# Mutating a minibinder against a rhodanese-related sulfurtransferase

The target is a rhodanese-related sulfurtransferase from Lachnoclostridium.

Target sequence: MSLITIAAKDLMKYIGENSVLIDLREESEYKEGHIPGAVNIVYKGVNETIIDYPKDMVLIFCCDRGNSSLLLGRHYSSLGYKVINVYGGFRAYRGEITVD

Starting binder sequence: SARRIIRRLRAIRANVGRSVRTQRAQIQALIRLYRREERDPGQAGDLIFISDLMREAAAMPPGSEEKRSLVRIIKHKINFLIEDVEEELQ

A model of the two together, with the target as the first chain:
């Protein structure tokens, strides 16, 4: 129960006080538009993408198509994190977009 | 054609719980089609990713919760791919 996969349309239901939404896309993609509140941590590979949040925080991973976020999510779930993966990634998201 | 690809993906999704190995072969046939016809590279990437997940699931013990969980994830990925291909018909 430490990893669930959700639809992008349901994403806002899972954002809460003890969660972090992590956008795994390249910095340029993030800067062109991202989900409000997302932090950018660029995916560099399963073992090379370092997430430094407390283990009691829910990690919500979103990438472009939902593939690298699933790989990273399974990895961090195996380390004891509660993880949410957004299937279809940013490509499937239809809600509000912001820029920095 | 997109309609034919959608029908094949739906059949794969319906049967993956019965035989992951058989359905992986069908995914691999779609990968070859995408390469041959130079179809959308994002969708081709999704097919390759699904094939890799299926290889992993095929190696899991029959009837295990681990395998059932991965099969559910595979079905979600196929669902998204179907939706992405359906947008080509718009």
């Amino acid at each position: 129960m430490s990893l669930i996969t959700i639809a992008a349309k349901d994403l806002m239901k899972y954002i809460g006080e003890n969660s972090v939404l992590i956008d795994l896309r390249e910095e340029s993609e993030y800067k062109e538009g991202h989900i409000p509140g997302a932090v950018n941590i660029v995916y560099k590979g399963v073992n090379e993408t370092i997430i430094d949040y407390p283990k009691d925080m829910v990690l919500i991973f979103c990438c472009d198509r939902g593939n690298s976020s699933l790989l990273l999510g399974r990895h961090y779930s195996s380390l004891g994190y509660k993880v949410i993966n957004v299937y279809g990634g940013f490509r499937a998201y239809r809600g509000e977009i912001t820029v920095d | 054609s997109a309609r034919r690809i959608i029908r094949r993906l739906r059949a794969i999704r319906a049967n993956v719980g019965r035989s992951v190995r058989t359905q992986r072969a069908q995914i691999q046939a779609l990968i070859r089609l995408y390469r041959r016809e130079e179809r959308d590279p994002g969708q081709a990437g999704d097919l390759i990713f699904i094939s890799d997940l299926m290889r992993e699931a095929a190696a899991m013990p029959p009837g295990s919760e681990e395998k059932r969980s991965l099969v559910r994830i595979i079905k979600h990925k196929i669902n998204f791919l179907i939706e992405d291909v359906e947008e080509e018909l718009q």

All structures and outcomes here are computed predictions, and none has been measured in an experiment.

## 1. Gln43→Arg/His76→Asn

The predicted effect of Gln43→Arg/His76→Asn is a reduction in binding against the reference, the best design so far, which is initially the starting binder. Binder His76, in helix 4, rests against target Tyr87, whereas Asn only grazes target Thr5. Position 43, in helix 3, brushes target Arg65 as either Gln or Arg, and binder Asp84 loses its salt bridge to that arginine. Lost ring packing or added positive charge could be responsible, and neither mutation is kept.

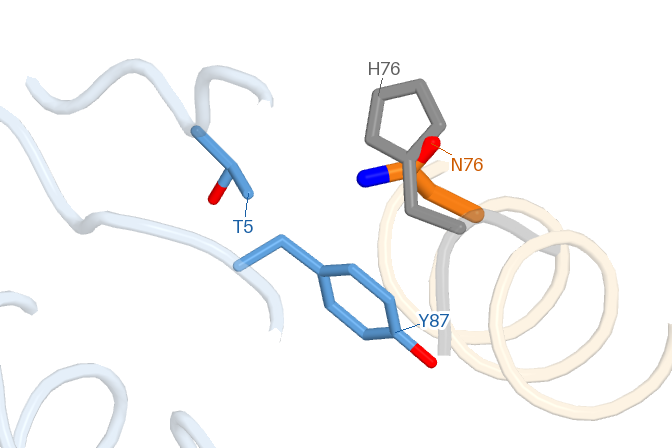
His76→Asn beside target Thr5 and Tyr87, with the old side chain gray, the new one orange and target residues blue. The close-ups each come from a single predicted structure, whose polar contacts are dashed; some don't hold up in repeat predictions, and the text doesn't count them.

## 2. Phe49→Tyr/Glu87→Tyr

With Phe49→Tyr/Glu87→Tyr in place, predicted binding is far weaker than for the reference. Binder Phe49 lies against target Asn67, Leu70 and Leu71, while binder Glu87 forms a salt bridge with target Arg94. The variant cannot be placed reliably on the target and is dropped. Burying a hydroxyl and removing a charge pair are both plausible costs.

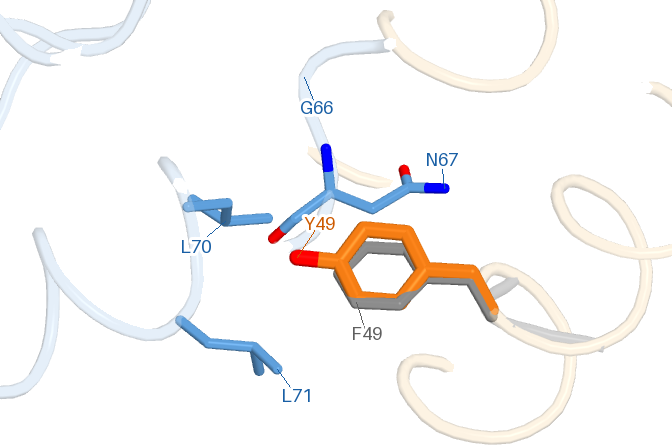
Phe49→Tyr laid onto the reference pose, with target Gly66, Asn67, Leu70 and Leu71.

## 3. Phe49→His

Set against the reference, the Phe49→His variant is predicted to bind far more weakly. No dependable bound structure emerges, but this time the loss belongs to binder position 49 alone. The smaller, more polar imidazole is probably a poor substitute for a phenyl ring against target Leu70 and Leu71. Phe49 stays.

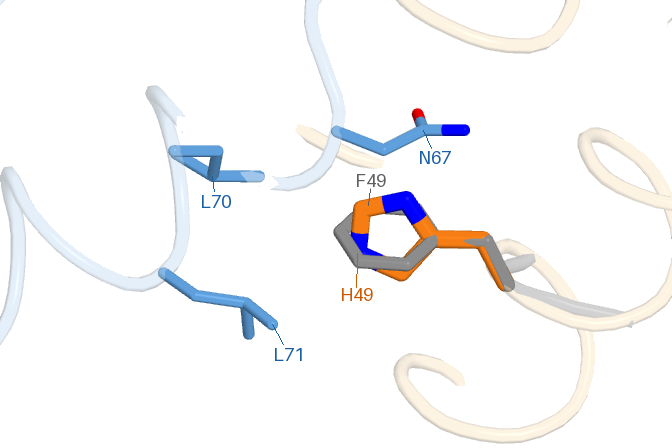
Phe49→His laid onto the reference pose, with target Asn67, Leu70 and Leu71.

## 4. Leu53→Trp

In terms of computed binding, Leu53→Trp is a large setback from the reference. Binder Leu53, a helical turn from Phe49, makes only light contact with target Leu70 and Arg74. The bulky indole may not fit there, although the variant's placement is too uncertain to show a clash. Leu53 is retained.

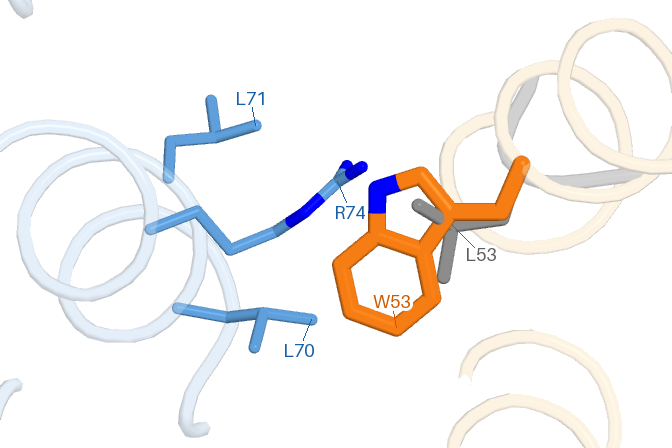
Leu53→Trp laid onto the reference pose, with target Leu70, Leu71 and Arg74.

## 5. Glu65→Pro

Glu65→Pro leaves the predicted stability of the complex about unchanged. Neither residue at this position in binder helix 4 holds a lasting contact with the target. Proline often disrupts helices but appears tolerated here, and the reference stands.

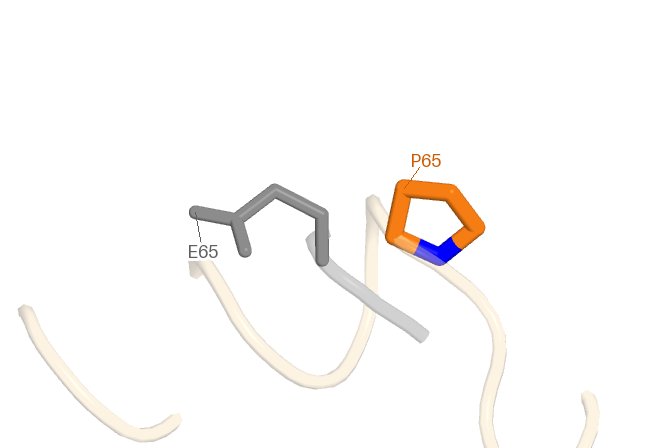
Glu65→Pro, with no target residue near enough to draw.

## 6. Ile73→Val/Asp84→Trp

Judged against the reference, the modelled effect of Ile73→Val/Asp84→Trp is a reduction in binding. Binder Ile73 leans on target Leu70, and binder Asp84 pairs with target Arg65 and Arg91. Valine shortens the nonpolar side chain, while tryptophan replaces charge with bulk. Either could hurt, and the variant yields no trustworthy structure to consult. Both are discarded.

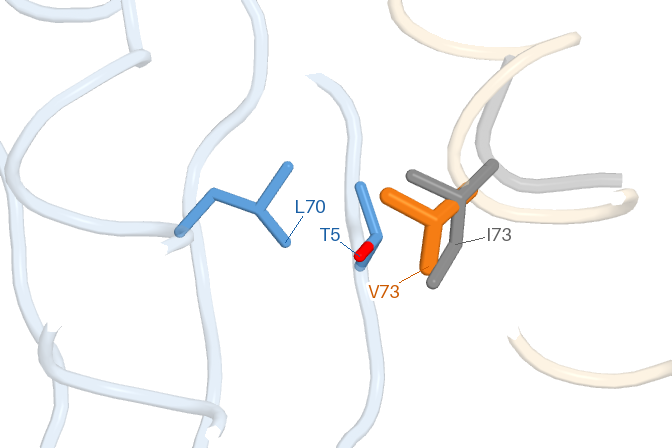
Ile73→Val with target Thr5 and Leu70.

## 7. Lys77→His/Phe80→Met

With Lys77→His/Phe80→Met in place, binding is expected to be much weaker than for the reference. Binder Lys77 hydrogen-bonds to target Asn67 and the backbone of target Arg65, and binder Phe80 covers target Tyr87, Gly88 and Ala92. Histidine may lack the reach of lysine, and methionine the flat face of phenylalanine. The new contacts are unresolved, and the pair is set aside.

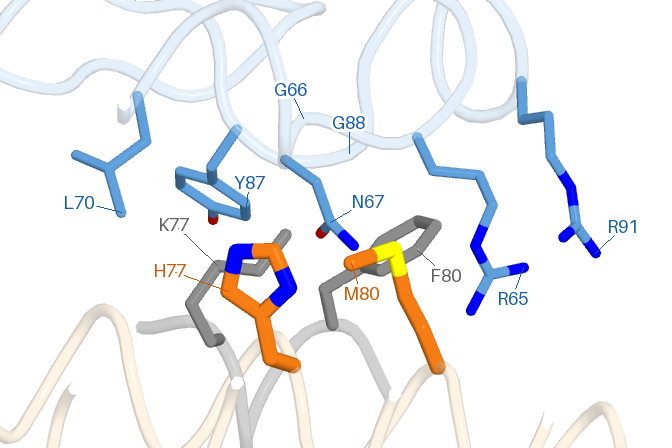
Lys77→His/Phe80→Met amid target residues including Arg65, Asn67, Tyr87 and Gly88.

## 8. Lys77→Arg

Compared with the reference, the Lys77→Arg variant binds far more weakly in the prediction. Positive charge alone evidently does not satisfy binder position 77. The broad guanidinium group may be unable to reproduce the hydrogen bonds of lysine to target Arg65 and Asn67, though no reliable pose confirms this. The reference is unchanged.

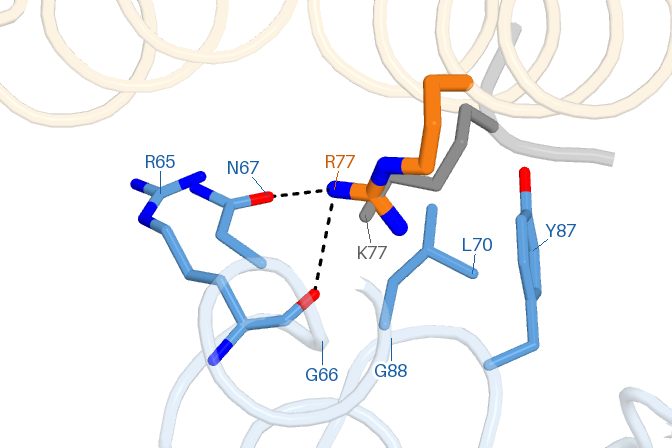
Lys77→Arg amid target residues including Arg65, Gly66, Asn67 and Tyr87.

## 9. Leu70→Val

For predicted binding, the binder mutation Leu70→Val is neither a gain nor a loss. Both side chains only skim target Arg74, which suggests a peripheral position. Binder Phe80 picks up contact with target Arg65 without evident benefit, and the mutation is not adopted.

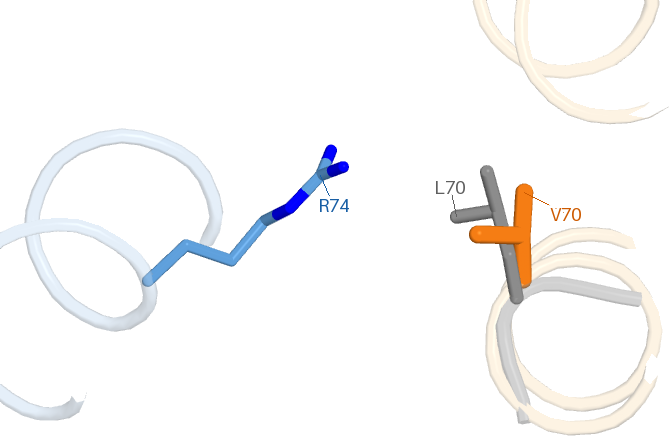
Binder Leu70→Val near target Arg74.

## 10. Gln43→Asp/Asp84→Val

Gln43→Asp/Asp84→Val is predicted to stabilize the complex, and the variant becomes the reference. The salt bridges to target Arg65 and Arg91 pass from binder Asp84 to the new Asp43, where Gln hardly made contact, and Val84 settles against Arg91. Binder Asp40 also pairs with Arg65, while binder Gly42 and Lys77 lose their hydrogen bonds to it. Preserving charge pairing while adding nonpolar contact may explain the gain, but neither mutation is tested alone.

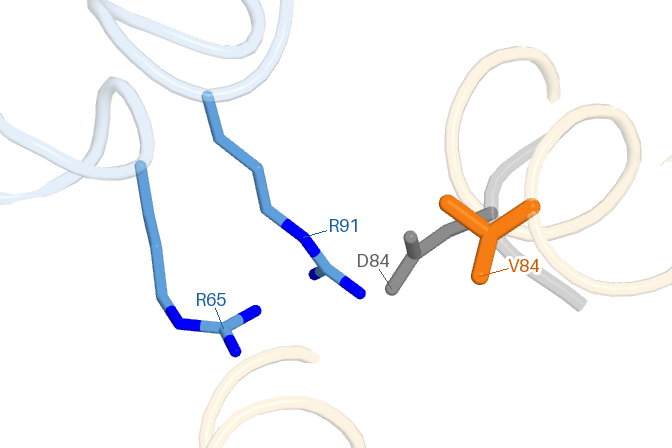
Asp84→Val with target Arg65 and Arg91.

## 11. Gly42→Lys

The computed effect of Gly42→Lys on binding is a large improvement over the reference, and it is carried forward. Binder Gly42 scarcely reaches target Arg65, whereas lysine lies along it and forms a salt bridge with target Asp64. Binder Asp46 and Phe80 also close against Arg65, and binder Glu87 pairs with target Arg91. The bridges from binder Asp40 to Arg65 and from binder Asp43 to Arg91 disappear. Better enclosure of Arg65 and the new charge pairs could each contribute.

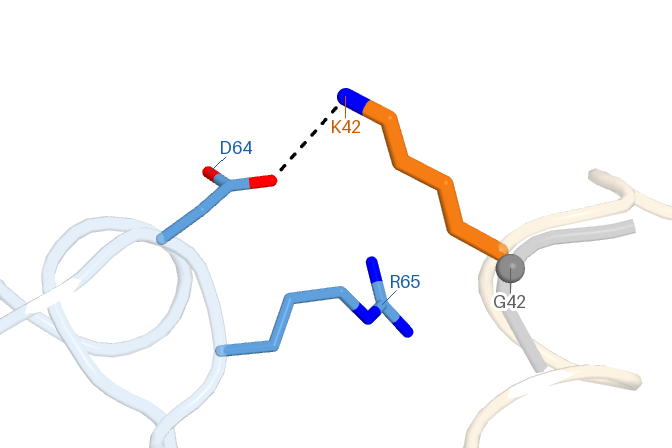
Gly42→Lys with target Asp64 and Arg65.

## 12. Lys77→Tyr

With Lys77→Tyr in place, predicted binding is stronger, giving a new reference. Binder Lys77 holds a hydrogen bond to target Asn67. Tyrosine instead hydrogen-bonds to target Asn85 and the Gly66 backbone, and nestles against target Gly66, Leu70 and Tyr87. A long aromatic side chain with a polar tip seems to offer a fit that histidine and arginine do not, although those were tried in the starting binder.

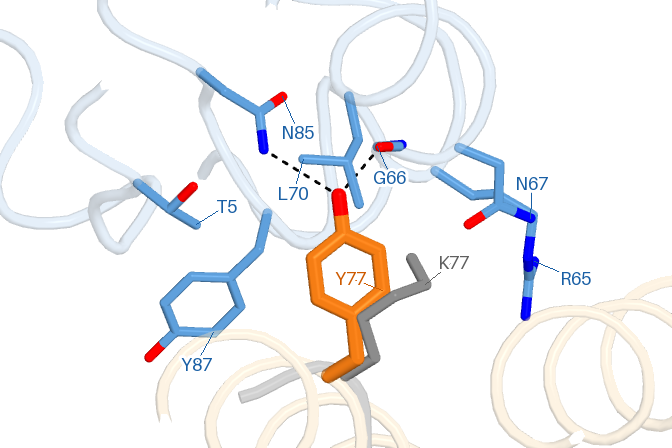
Lys77→Tyr amid target residues including Gly66, Asn67, Leu70, Asn85 and Tyr87.

## 13. Leu53→Ala

Relative to the reference, the Leu53→Ala variant is expected to bind more weakly. Binder Leu53 by now sits against target Leu70, and alanine makes no persistent contact. Binder Lys42 loses its bridge to target Asp64, and binder Asp46 and Phe80 lose packing against target Arg65. New bridges from binder Asp43 and Asp46 to target Arg91, and contact between binder Leu70 and target Arg74, do not compensate. Since tryptophan also fares poorly, a medium size seems preferred, and leucine stays.

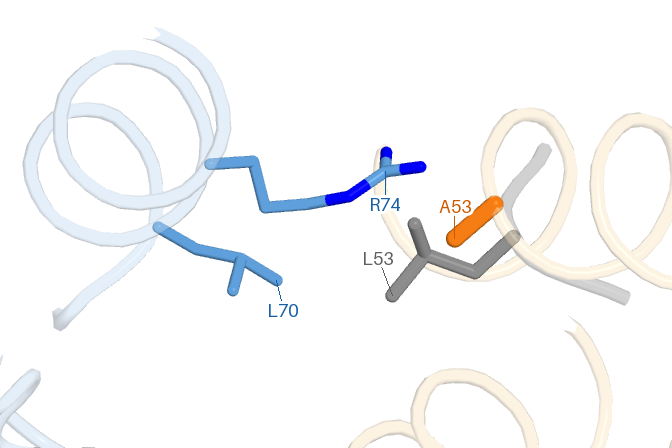
Leu53→Ala with target Leu70 and Arg74.

## 14. Lys42→Arg

In terms of modelled binding, Lys42→Arg is level with the reference, which keeps its lysine. Arginine still lies against target Arg65, despite bringing like charges together, but lacks the bridge to target Asp64. This suggests that packing matters more than that bridge at binder position 42.

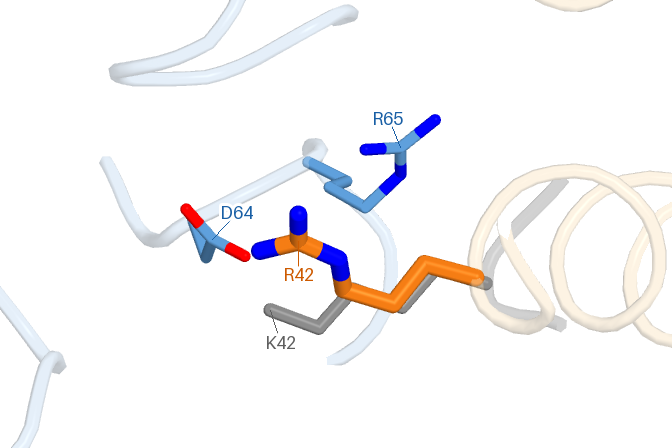
Lys42→Arg with target Asp64 and Arg65.

## 15. Asp43→Leu

Asp43→Leu leaves the computed complex about as stable as the reference and is not kept. The salt bridge to target Arg65 gives way to a glancing contact, and binder Lys42 loses its bridge to target Asp64. The contacts do not explain why these losses cost so little, but the acid at binder position 43 appears dispensable here.

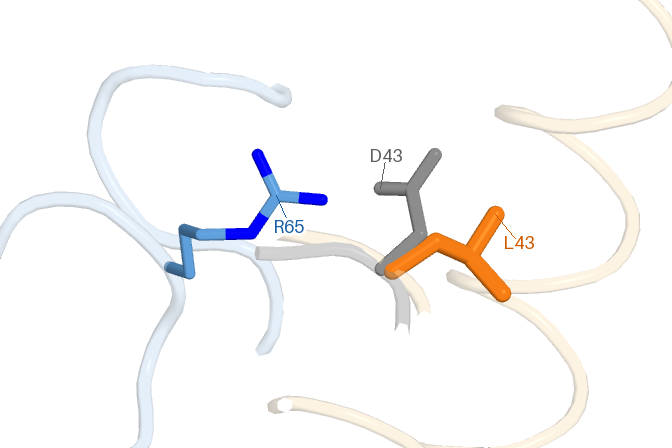
Asp43→Leu beside target Arg65.

## 16. Glu38→Lys

The predicted effect of Glu38→Lys on binding is neutral. This binder loop position has no sustained contact with the target whichever charge it carries. Binder Tyr77 gains packing against target Asn67 to no clear advantage, so the reference stands.

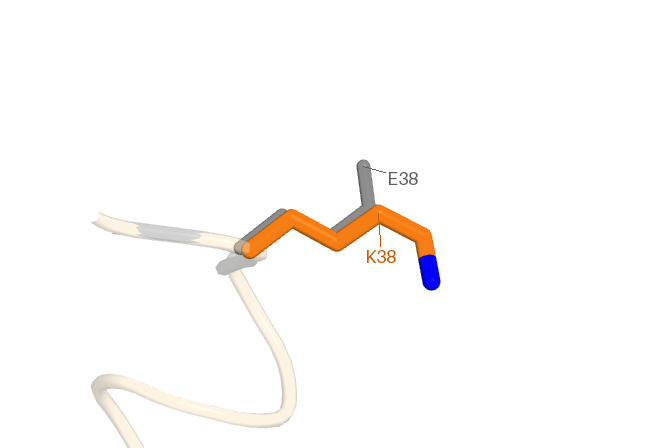
Glu38→Lys, with no target residue near enough to draw.

## What the target asks of a binder

The best design is that of step 12, carrying Gly42→Lys/Gln43→Asp/Lys77→Tyr/Asp84→Val. It is predicted to bind far better than the starting binder, with a confidently modelled interface.

Final binder sequence: SARRIIRRLRAIRANVGRSVRTQRAQIQALIRLYRREERDPKDAGDLIFISDLMREAAAMPPGSEEKRSLVRIIKHYINFLIEVVEEELQ

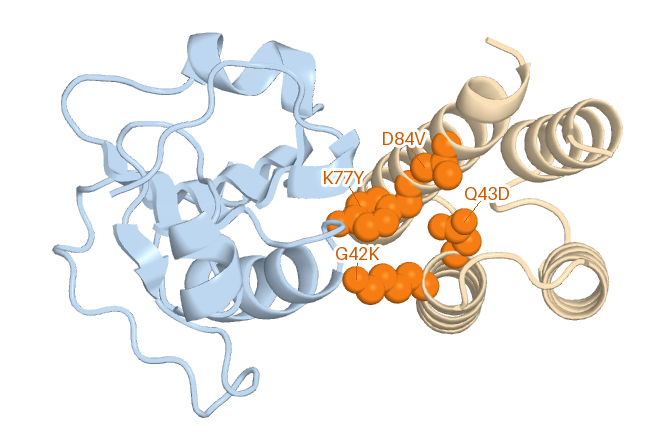
The whole final complex, with the target pale blue, the binder pale orange and side chains that differ from the start as orange spheres.

The predictions favor a largely nonpolar core on binder helices 3 and 4. Phe49, a medium-sized Leu53 and Ile73 gather around target Leu70, while the rings of binder His76, Tyr77 and Phe80 meet target Tyr87, with Tyr77 adding hydrogen bonds. Single mutations support the choices at 49, 53 and 77, whereas 73, 76 and 80 change only alongside other positions.

Around this core, the predictions favor a long side chain, Lys or Arg, at binder position 42 to lie against target Arg65. Binder Asp46, Glu56 and Glu87 answer the target's arginines with negative charge, though their individual worth is untested. Asp43 and Val84 help as a pair, yet position 43 also accepts leucine. The changes to avoid are a polar ring at 49, a very large or very small residue at 53, and arginine or possibly histidine at 77.